# Tuning a nanobody against V-type ATP synthase subunit F

The target is bacterial V-type ATP synthase subunit F: MFNIAIIGDKDTIWPFKAFGFAVYPLKDINDANEMLKGMLNKNYSIIFVTEDVFKQCEQQIQEIQSLPLPAIVILPNNQGSQGIGQGRLQQILRRAVGSEIGQGT

The starting nanobody, numbered sequentially along its chain: QVQLVESGGGSVQAGGSLRLSCAASGNTSSINAMGWFRQGPGKEREGVASIWLSGGSTYYTDSVKGRFTISQDNAKNTIYLQMNSLKPEDTAMYFCAGGPYFIVAGRIGSLYDYWGRGTQVTVSS

In silico complex, binder last:
């Protein structure tokens, strides 16, 4: 099972649903901390966060940095869904799955 | 196209300090984050520290917090790792990495696109 999630504004993150990400759209950035807290209970291996979510949730993310999972990956503002081609996304997914199952050497 | 070049490795006695540098050259427009990884003898590669170049946010693995400091000089496209209070367990090949995403977990090195050749750090007791 692929345990990859993404949280951010709907327009940025919704296209990732087609690639198997669990998408968590926000209408109000002030809800980000509560939503991320709920996501941490769902055993995701990787959570992608948009830059504004990262800034809003920086304290919470700092508290979980030492945990082996999930990995928190910040998407820069200039790297939204329209800036990430399908081939690049597939590369990200393949590399993330490889690291999850210990294929790195 | 993109080249990452580490420097500053070497041998030092426990308790000593070293400063690593990693200079990025070429088309760095896709590099939004950089970091340091290390691989000790018989161990898997692990993340040590990373920095989000535009925002300045940093990450450190627990074993180096308070001893190591990552920093950047954007004018030179260079990051640094100041390593203080070095211990024998810090002995490893240290690699610079760069890519589009800021990564705050130590096992997801595969998301970095560019890697340096590494510089050896050896800490003797």
């Amino acid at each position: 099972m692929f345990n990859i999630a993404i949280i951010g504004d709907k327009d940025t993150i919704w296209p990732f649903k087609a690639f198997g990400f669990a998408v968590y759209p926000l209408k109000d950035i002030n809800d980000a901390n509560e939503m991320l807290k709920g996501m941490l209970n769902k055993n995701y291996s990787i959570i992608f966060v948009t830059e504004d979510v990262f800034k809003q949730c920086e304290q919470q993310i700092q508290e979980i940095q030492s945990l082996p999972l999930p990995a928190i990956v910040i998407l820069p503002n200039n790297q939204g869904s329209q800036g990430i081609g399908q081939g690049r996304l597939q590369q990200i997914l393949r590399r993330a799955v490889g690291s999850e199952i210990g294929q790195g050497t | 196209q993109v080249q990452l070049v580490e420097s500053g490795g070497g041998s030092v006695q426990a308790g000593g300090s070293l400063r690593l540098s990693c200079a990025a050259s070429g088309n760095t427009s896709s590099i939004n984050a950089m970091g340091w990884f290390r691989q000790g003898p018989g161990k898997e590669r692990e993340g040590v520290a990373s920095i989000w170049l535009s925002g300045g946010s940093t990450y450190y693995t627990d074993s180096v917090k308070g001893r190591f400091t990552i920093s950047q000089d954007n004018a030179k496209n260079t990051i640094y790792l100041q390593m203080n209070s070095l211990k024998p367990e810090d002995t490893a090949m240290y690699f610079c990495a760069g890519g589009p995403y800021f990564i705050v977990a130590g096992r997801i090195g595969s998301l970095y696109d560019y890697w340096g050749r590494g510089t050896q750090v050896t800490v003797s007791s």

All structures here are predictions, and the binding outcomes are computed from their interfaces rather than measured.

## The CDR loops

Problem: What does N32Q+Y59L+Y101I do? It changes a residue in each CDR of a binder that has no reliable pose to read contacts from.

Solution: Predicted binding is about the same, and the pose stays uncertain. The starting design remains the current lead.

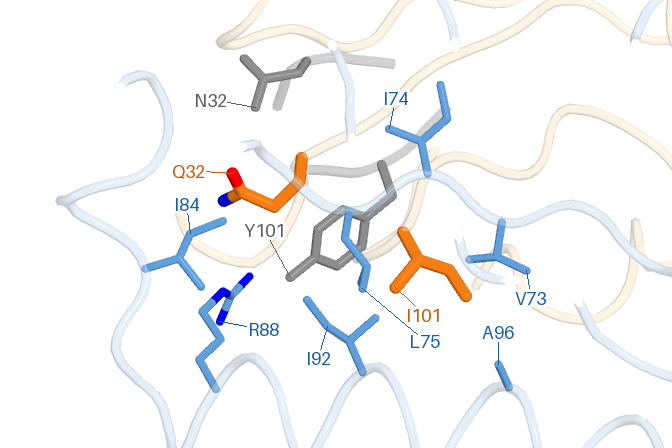
Y101I and N32Q near target Val73, Leu75 and Ile92, with old side chains gray, new ones orange and target residues blue. Each close-up shows one of several predicted models, with close polar atoms joined by dashes; the text follows the consensus of the predictions, so the two can differ.

Problem: Does I108V matter? It shortens a CDR3 side chain whose contacts are still unknown.

Solution: There is no real change in predicted binding or in the uncertain pose, so Ile108 stays.

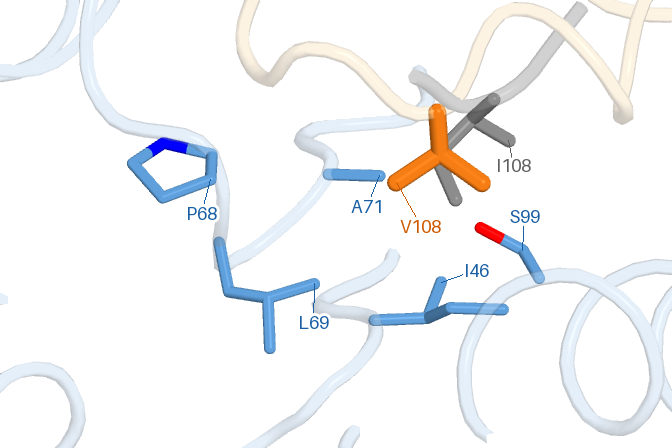
I108V with target Ile46, Leu69 and Ala71.

Problem: What about F102M, which trades a CDR3 ring, also without known partners, for a flexible chain?

Solution: Predicted binding again holds level. No dependable pose emerges, and the mutation is dropped.

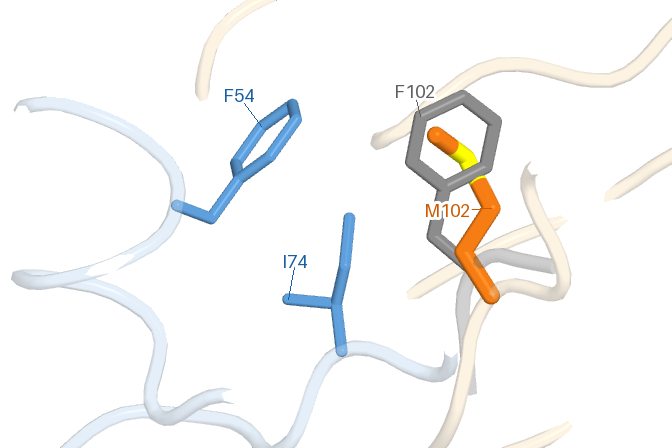
F102M with target Phe54 and Ile74.

Problem: Ala105 is another CDR3 residue with no assignable contacts. What happens when A105G removes its methyl group?

Solution: Predicted binding is stronger, and this mutant becomes the current lead. A credible pose appears, with Gly105 brushing target Gln65, Leu67, Pro70 and Ala71. Such light contact suggests that glycine helps by letting the loop bend or fit closely.

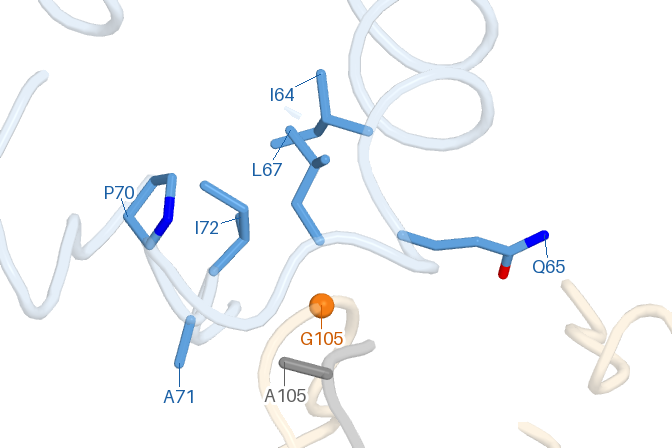
A105G with target Gln65, Leu67, Pro70 and Ala71.

## The surface around target Phe54 and Gln65

Problem: In CDR2, Trp52 rests against target Glu51, Phe54 and Lys55. How does W52Y compare?

Solution: The two are about even in predicted binding, so the current lead stands. Tyr52 hydrogen-bonds to Glu51 and packs against it but leaves Phe54 and Lys55, perhaps an equal trade.

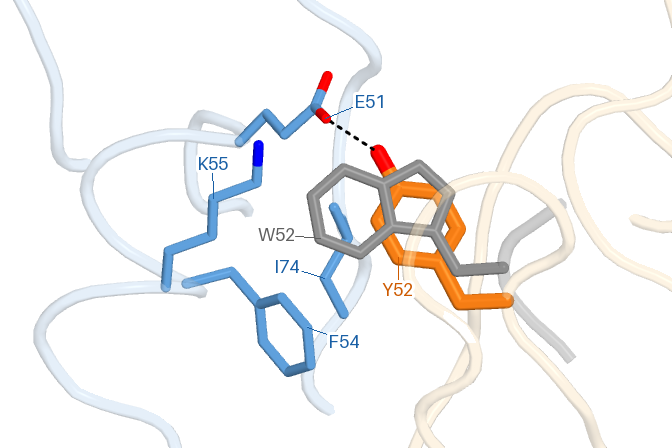
W52Y with target Glu51, Phe54 and Lys55.

Problem: Binder Tyr59 leans on target Gln65. Binder Phe102 packs against target Phe54 and Ile74, and its backbone hydrogen-bonds to that of Ile74. What does Y59Q+F102L do?

Solution: Predicted binding is essentially unchanged, and neither mutation is kept. Gln59 hydrogen-bonds to Gln65 and touches target Phe54 and Gln62. Leu102 preserves the old contacts, so a ring seems optional there.

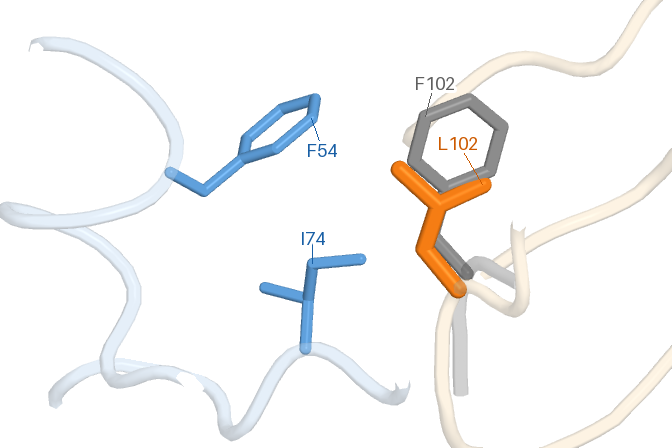
F102L with target Phe54 and Ile74.

Problem: What if the same residues, with the same partners, become Y59W+F102L?

Solution: This time predicted binding is weaker, and the pose becomes unreliable. Only position 59 differs from the previous mutant, which implicates tryptophan, probably because it is too bulky. The current lead stays.

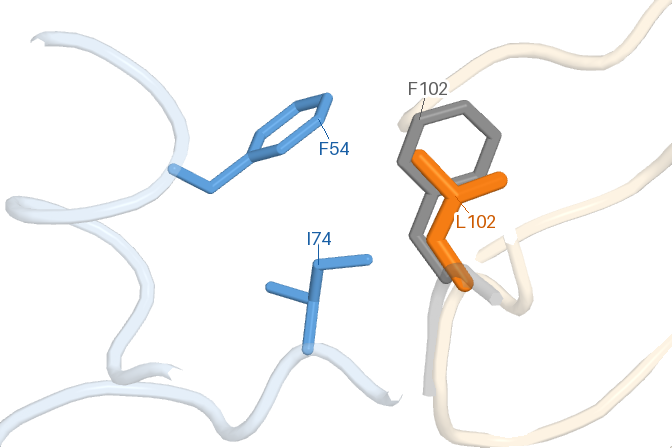
F102L beside target Phe54 and Ile74.

Problem: Y59A+F102Y+D113E revisits both positions and lengthens binder Asp113, which forms a salt bridge with target Arg95. How does it fare?

Solution: Stronger predicted binding makes it the current lead. Ala59 only grazes Gln65, Tyr102 keeps the phenylalanine's contacts, and Glu113 has no steady partner. Binder Gly106 gains a backbone hydrogen bond with target Pro70. Less bulk at 59 may let the binder settle, but no single mutation can be credited.

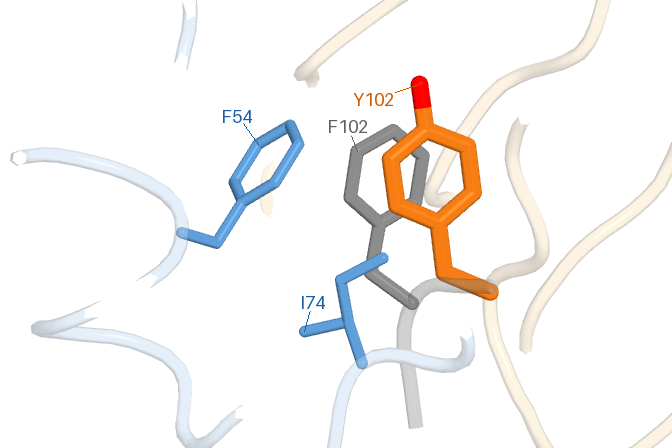
F102Y with target Phe54 and Ile74.

## CDR3 and its neighbors in CDR2

Problem: Binder Ser110 skims target Ser99, while binder Leu111 sits against target Ala96. What comes of S110R+L111I?

Solution: The mutant is set aside with weaker predicted binding. Arg110 packs on Ser99, Ile111 still meets Ala96, and the backbone of binder Thr58 gains a hydrogen bond to target Gln62. These contacts do not explain the decline.

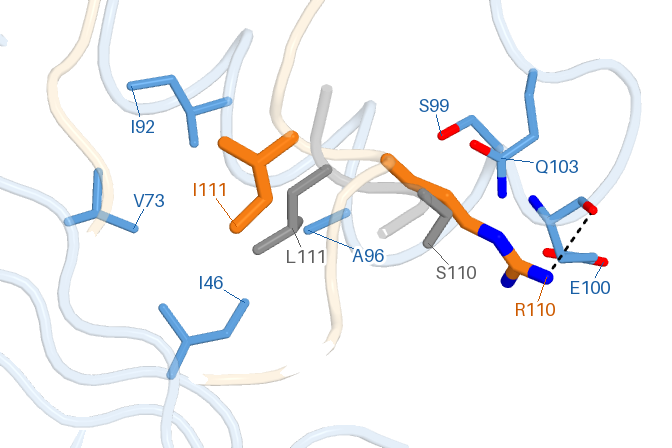
L111I and S110R with target Ile92, Ala96 and Ser99.

Problem: Binder Gly105 lies lightly against target Gln65, Pro70 and Ala71. What does G105L do there?

Solution: Predicted binding turns weaker, so glycine stays. Leu105 merely grazes Gln65, and despite gains elsewhere, binder Gly106 loses its backbone hydrogen bonds with target Leu67 and Pro70. As with alanine, a side chain here seems to hinder the loop's fit.

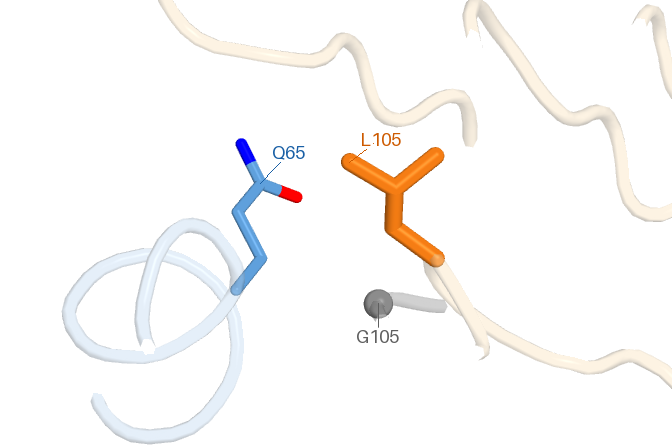
G105L with target Gln65, the old binder laid onto the new pose.

Problem: Binder Trp52 now packs on target Glu51 and Ile74, and Gly106 makes those backbone bonds to Leu67 and Pro70. What does W52Y+G106R bring?

Solution: It brings stronger predicted binding and takes over as the current lead. Tyr52 keeps the packing and adds a hydrogen bond to Glu51. Arg106 swaps the backbone bonds for packing on target Leu67 and Pro68. Binder Ser57 hydrogen-bonds to target Glu58, and binder Arg107 forms a salt bridge with target Glu100, though binder Glu44 also nears that like charge. W52Y alone was neutral earlier, so Arg106 or the combination probably matters.

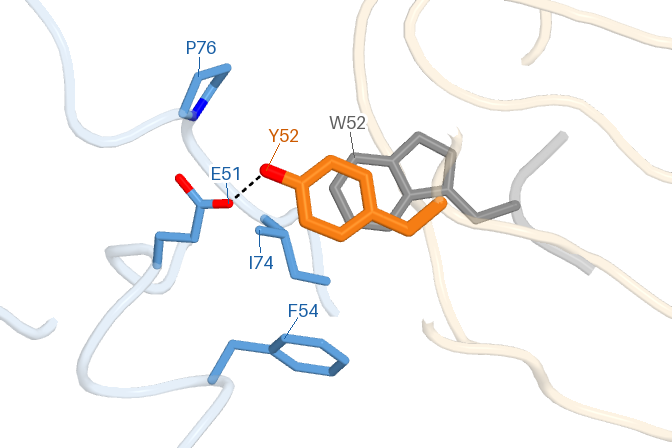
W52Y with target Glu51, Phe54 and Ile74.

Problem: Binder Tyr102 holds target Phe54 and Ile74, and Arg106 covers target Leu67 and Pro68. Where does Y102H+R106N lead?

Solution: Predicted binding is far weaker, no trustworthy pose remains, and the mutant is discarded. Smaller polar side chains may suit these nonpolar surfaces poorly, though either mutation could be responsible.

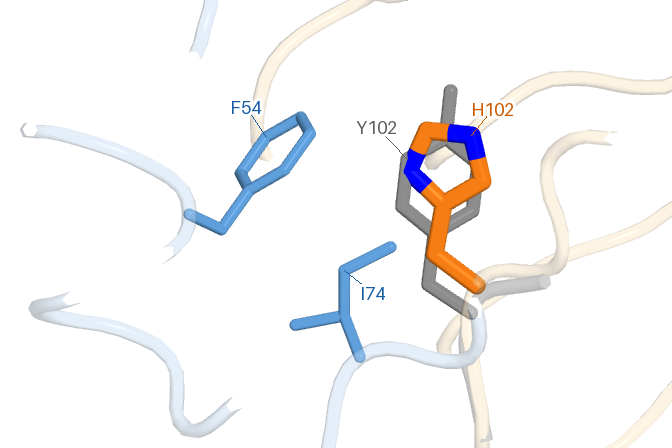
Y102H with target Phe54 and Ile74.

## The patch around target Val73 and Ile92

Problem: Binder Tyr101 spreads over target Val73, Leu75, Pro76, Ile84, Arg88 and Ile92. Binder Ser57 touches target Phe54 and hydrogen-bonds to Glu58, while Gly105 skirts target Gln65 and Pro70. What does S57G+Y101S+G105M do?

Solution: The result is much weaker predicted binding, so the current lead holds. The pose shifts, and Ser101 trades the packing for a hydrogen bond to the backbone of target Ile74. Gly57 loses the Glu58 bond, and Met105 hardly reaches Gln65. Uncovering an oily patch and crowding position 105 are both plausible causes.

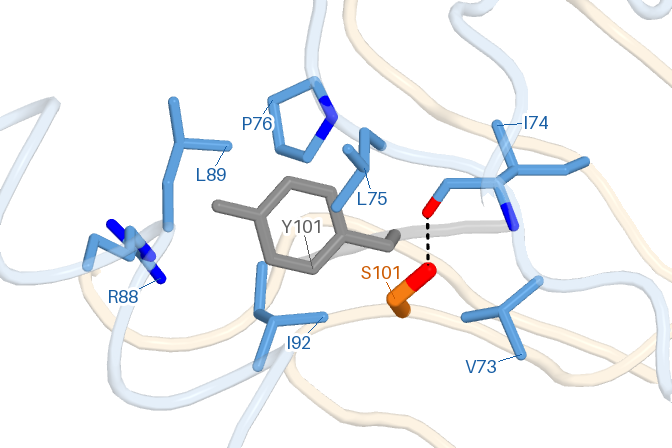
Y101S with target Val73, Ile74, Leu75 and Ile92.

Problem: With Tyr101 covering that same patch, what does Y101V do alone?

Solution: Valine gives stronger predicted binding and is carried forward. It packs on just Val73, Pro76 and Ile92. Binder Asp62 gains a hydrogen bond to target Ser66, and the backbone of binder Ser110 gains one to target Arg95, while the Arg107 salt bridge and some packing disappear. A compact hydrophobe may seat the binder better than the large ring.

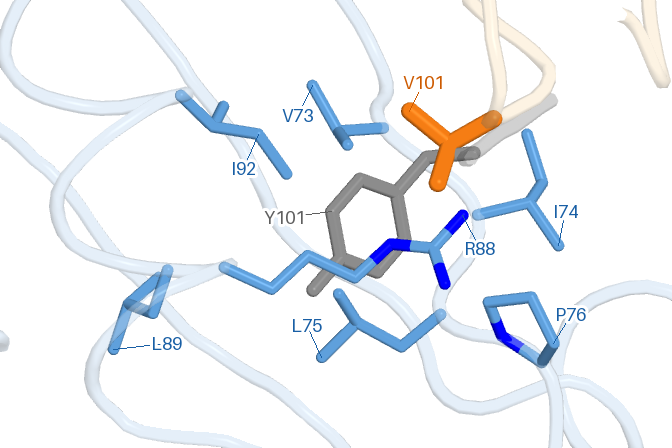
Y101V with target Val73, Pro76 and Ile92.

## The edges of the interface

Problem: Neither Ala33 in CDR1 nor Gly55 in CDR2 has a steady target contact. Does A33S+G55L make a difference?

Solution: Predicted binding is stronger, and the mutant becomes the current lead. Leu55 packs on target Phe54 and Lys55, while Ser33 still has no partner. Binder Tyr52, Lys65 and Pro100 also gain packing. Leucine covering the Phe54 ring is the likelier cause, although it is not tested alone.

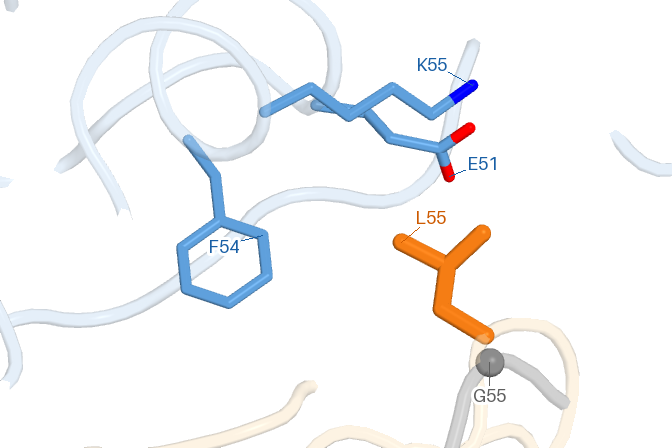
G55L with target Glu51, Phe54 and Lys55.

Problem: Binder Ala59 only just reaches target Gln65, and the Ser110 backbone hydrogen-bonds to target Arg95. What follows from A59Y+S110D?

Solution: Far weaker predicted binding rules it out. Tyr59 packs on Gln65, and Asp110 keeps the Arg95 bond while adding one to target Ser99. However, binder Thr58, Tyr60 and Asp62 lose their hydrogen bonds to target Gln62, Gln65 and Ser66, respectively. The ring may be pushing that stretch away.

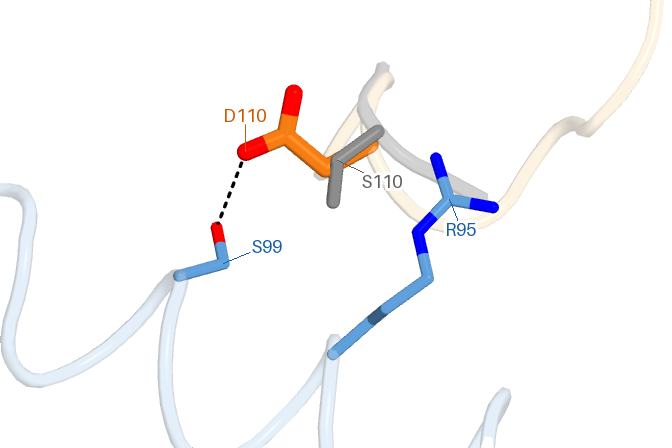
S110D with target Arg95 and Ser99.

Problem: Binder Asn32 rests on target Pro76, and Ala59 still grazes Gln65. How does N32Y+A59Y perform?

Solution: Here too, predicted binding is far weaker, and the current lead stays. Tyr32 packs on Pro76 and Tyr59 on Gln65, but Tyr60 and Asp62 again lose their hydrogen bonds. The repeated loss points to the shared A59Y, though neither mutant isolates it.

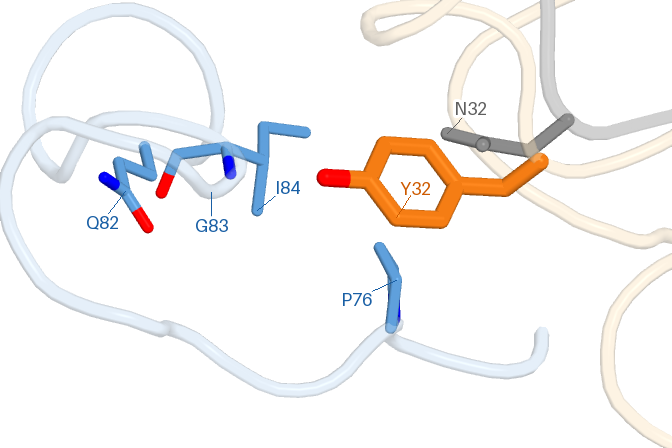
N32Y with target Pro76, Gln82 and Ile84.

## The whole interface

The best design carries A33S+W52Y+G55L+Y59A+Y101V+F102Y+A105G+G106R+D113E, with a confident pose and far stronger predicted binding than the start.

Its sequence: QVQLVESGGGSVQAGGSLRLSCAASGNTSSINSMGWFRQGPGKEREGVASIYLSLGSTAYTDSVKGRFTISQDNAKNTIYLQMNSLKPEDTAMYFCAGGPVYIVGRRIGSLYEYWGRGTQVTVSS

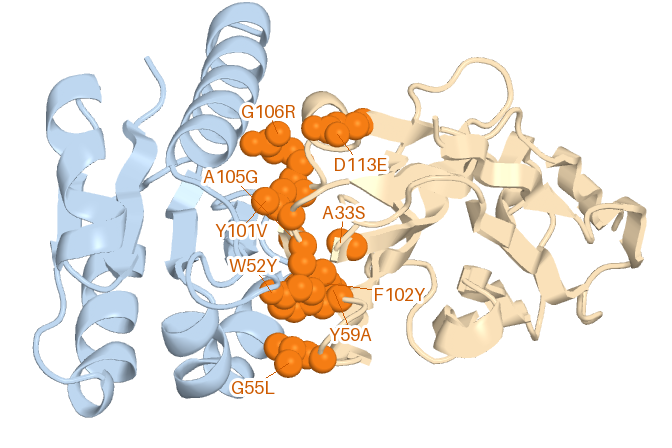
The final complex, with the target pale blue, the binder pale orange and side chains that differ from the start as orange spheres.

The predictions favor a CDR3 that runs along the target's strand, with binder Tyr102 and Val104 bonding backbone to backbone with target Ile74 and Ile72. Nonpolar side chains cover the adjoining surface: compact Val101, Ile103 and Leu111 around target Val73, and Ile108 on target Ile46 and Ala71. Position 102 suits a largely hydrophobic residue, and 105 does best as glycine.

In CDR2, the models favor Tyr52 and Leu55 around target Phe54, with the hydroxyls of Tyr52 and Ser57 meeting target Glu51 and Glu58. Small Ala59 appears to leave room for its neighbors to hydrogen-bond with target Gln62, Gln65 and Ser66. Opposite charges complete the final model, where binder Arg106 pairs with target Glu100, and binder Glu113 with target Arg88 and Arg95.

The predictions argue against a side chain at 105 and, less firmly because the mutations came in groups, against large rings at 59, small polar residues at 101, 102 or 106, and charges at 110.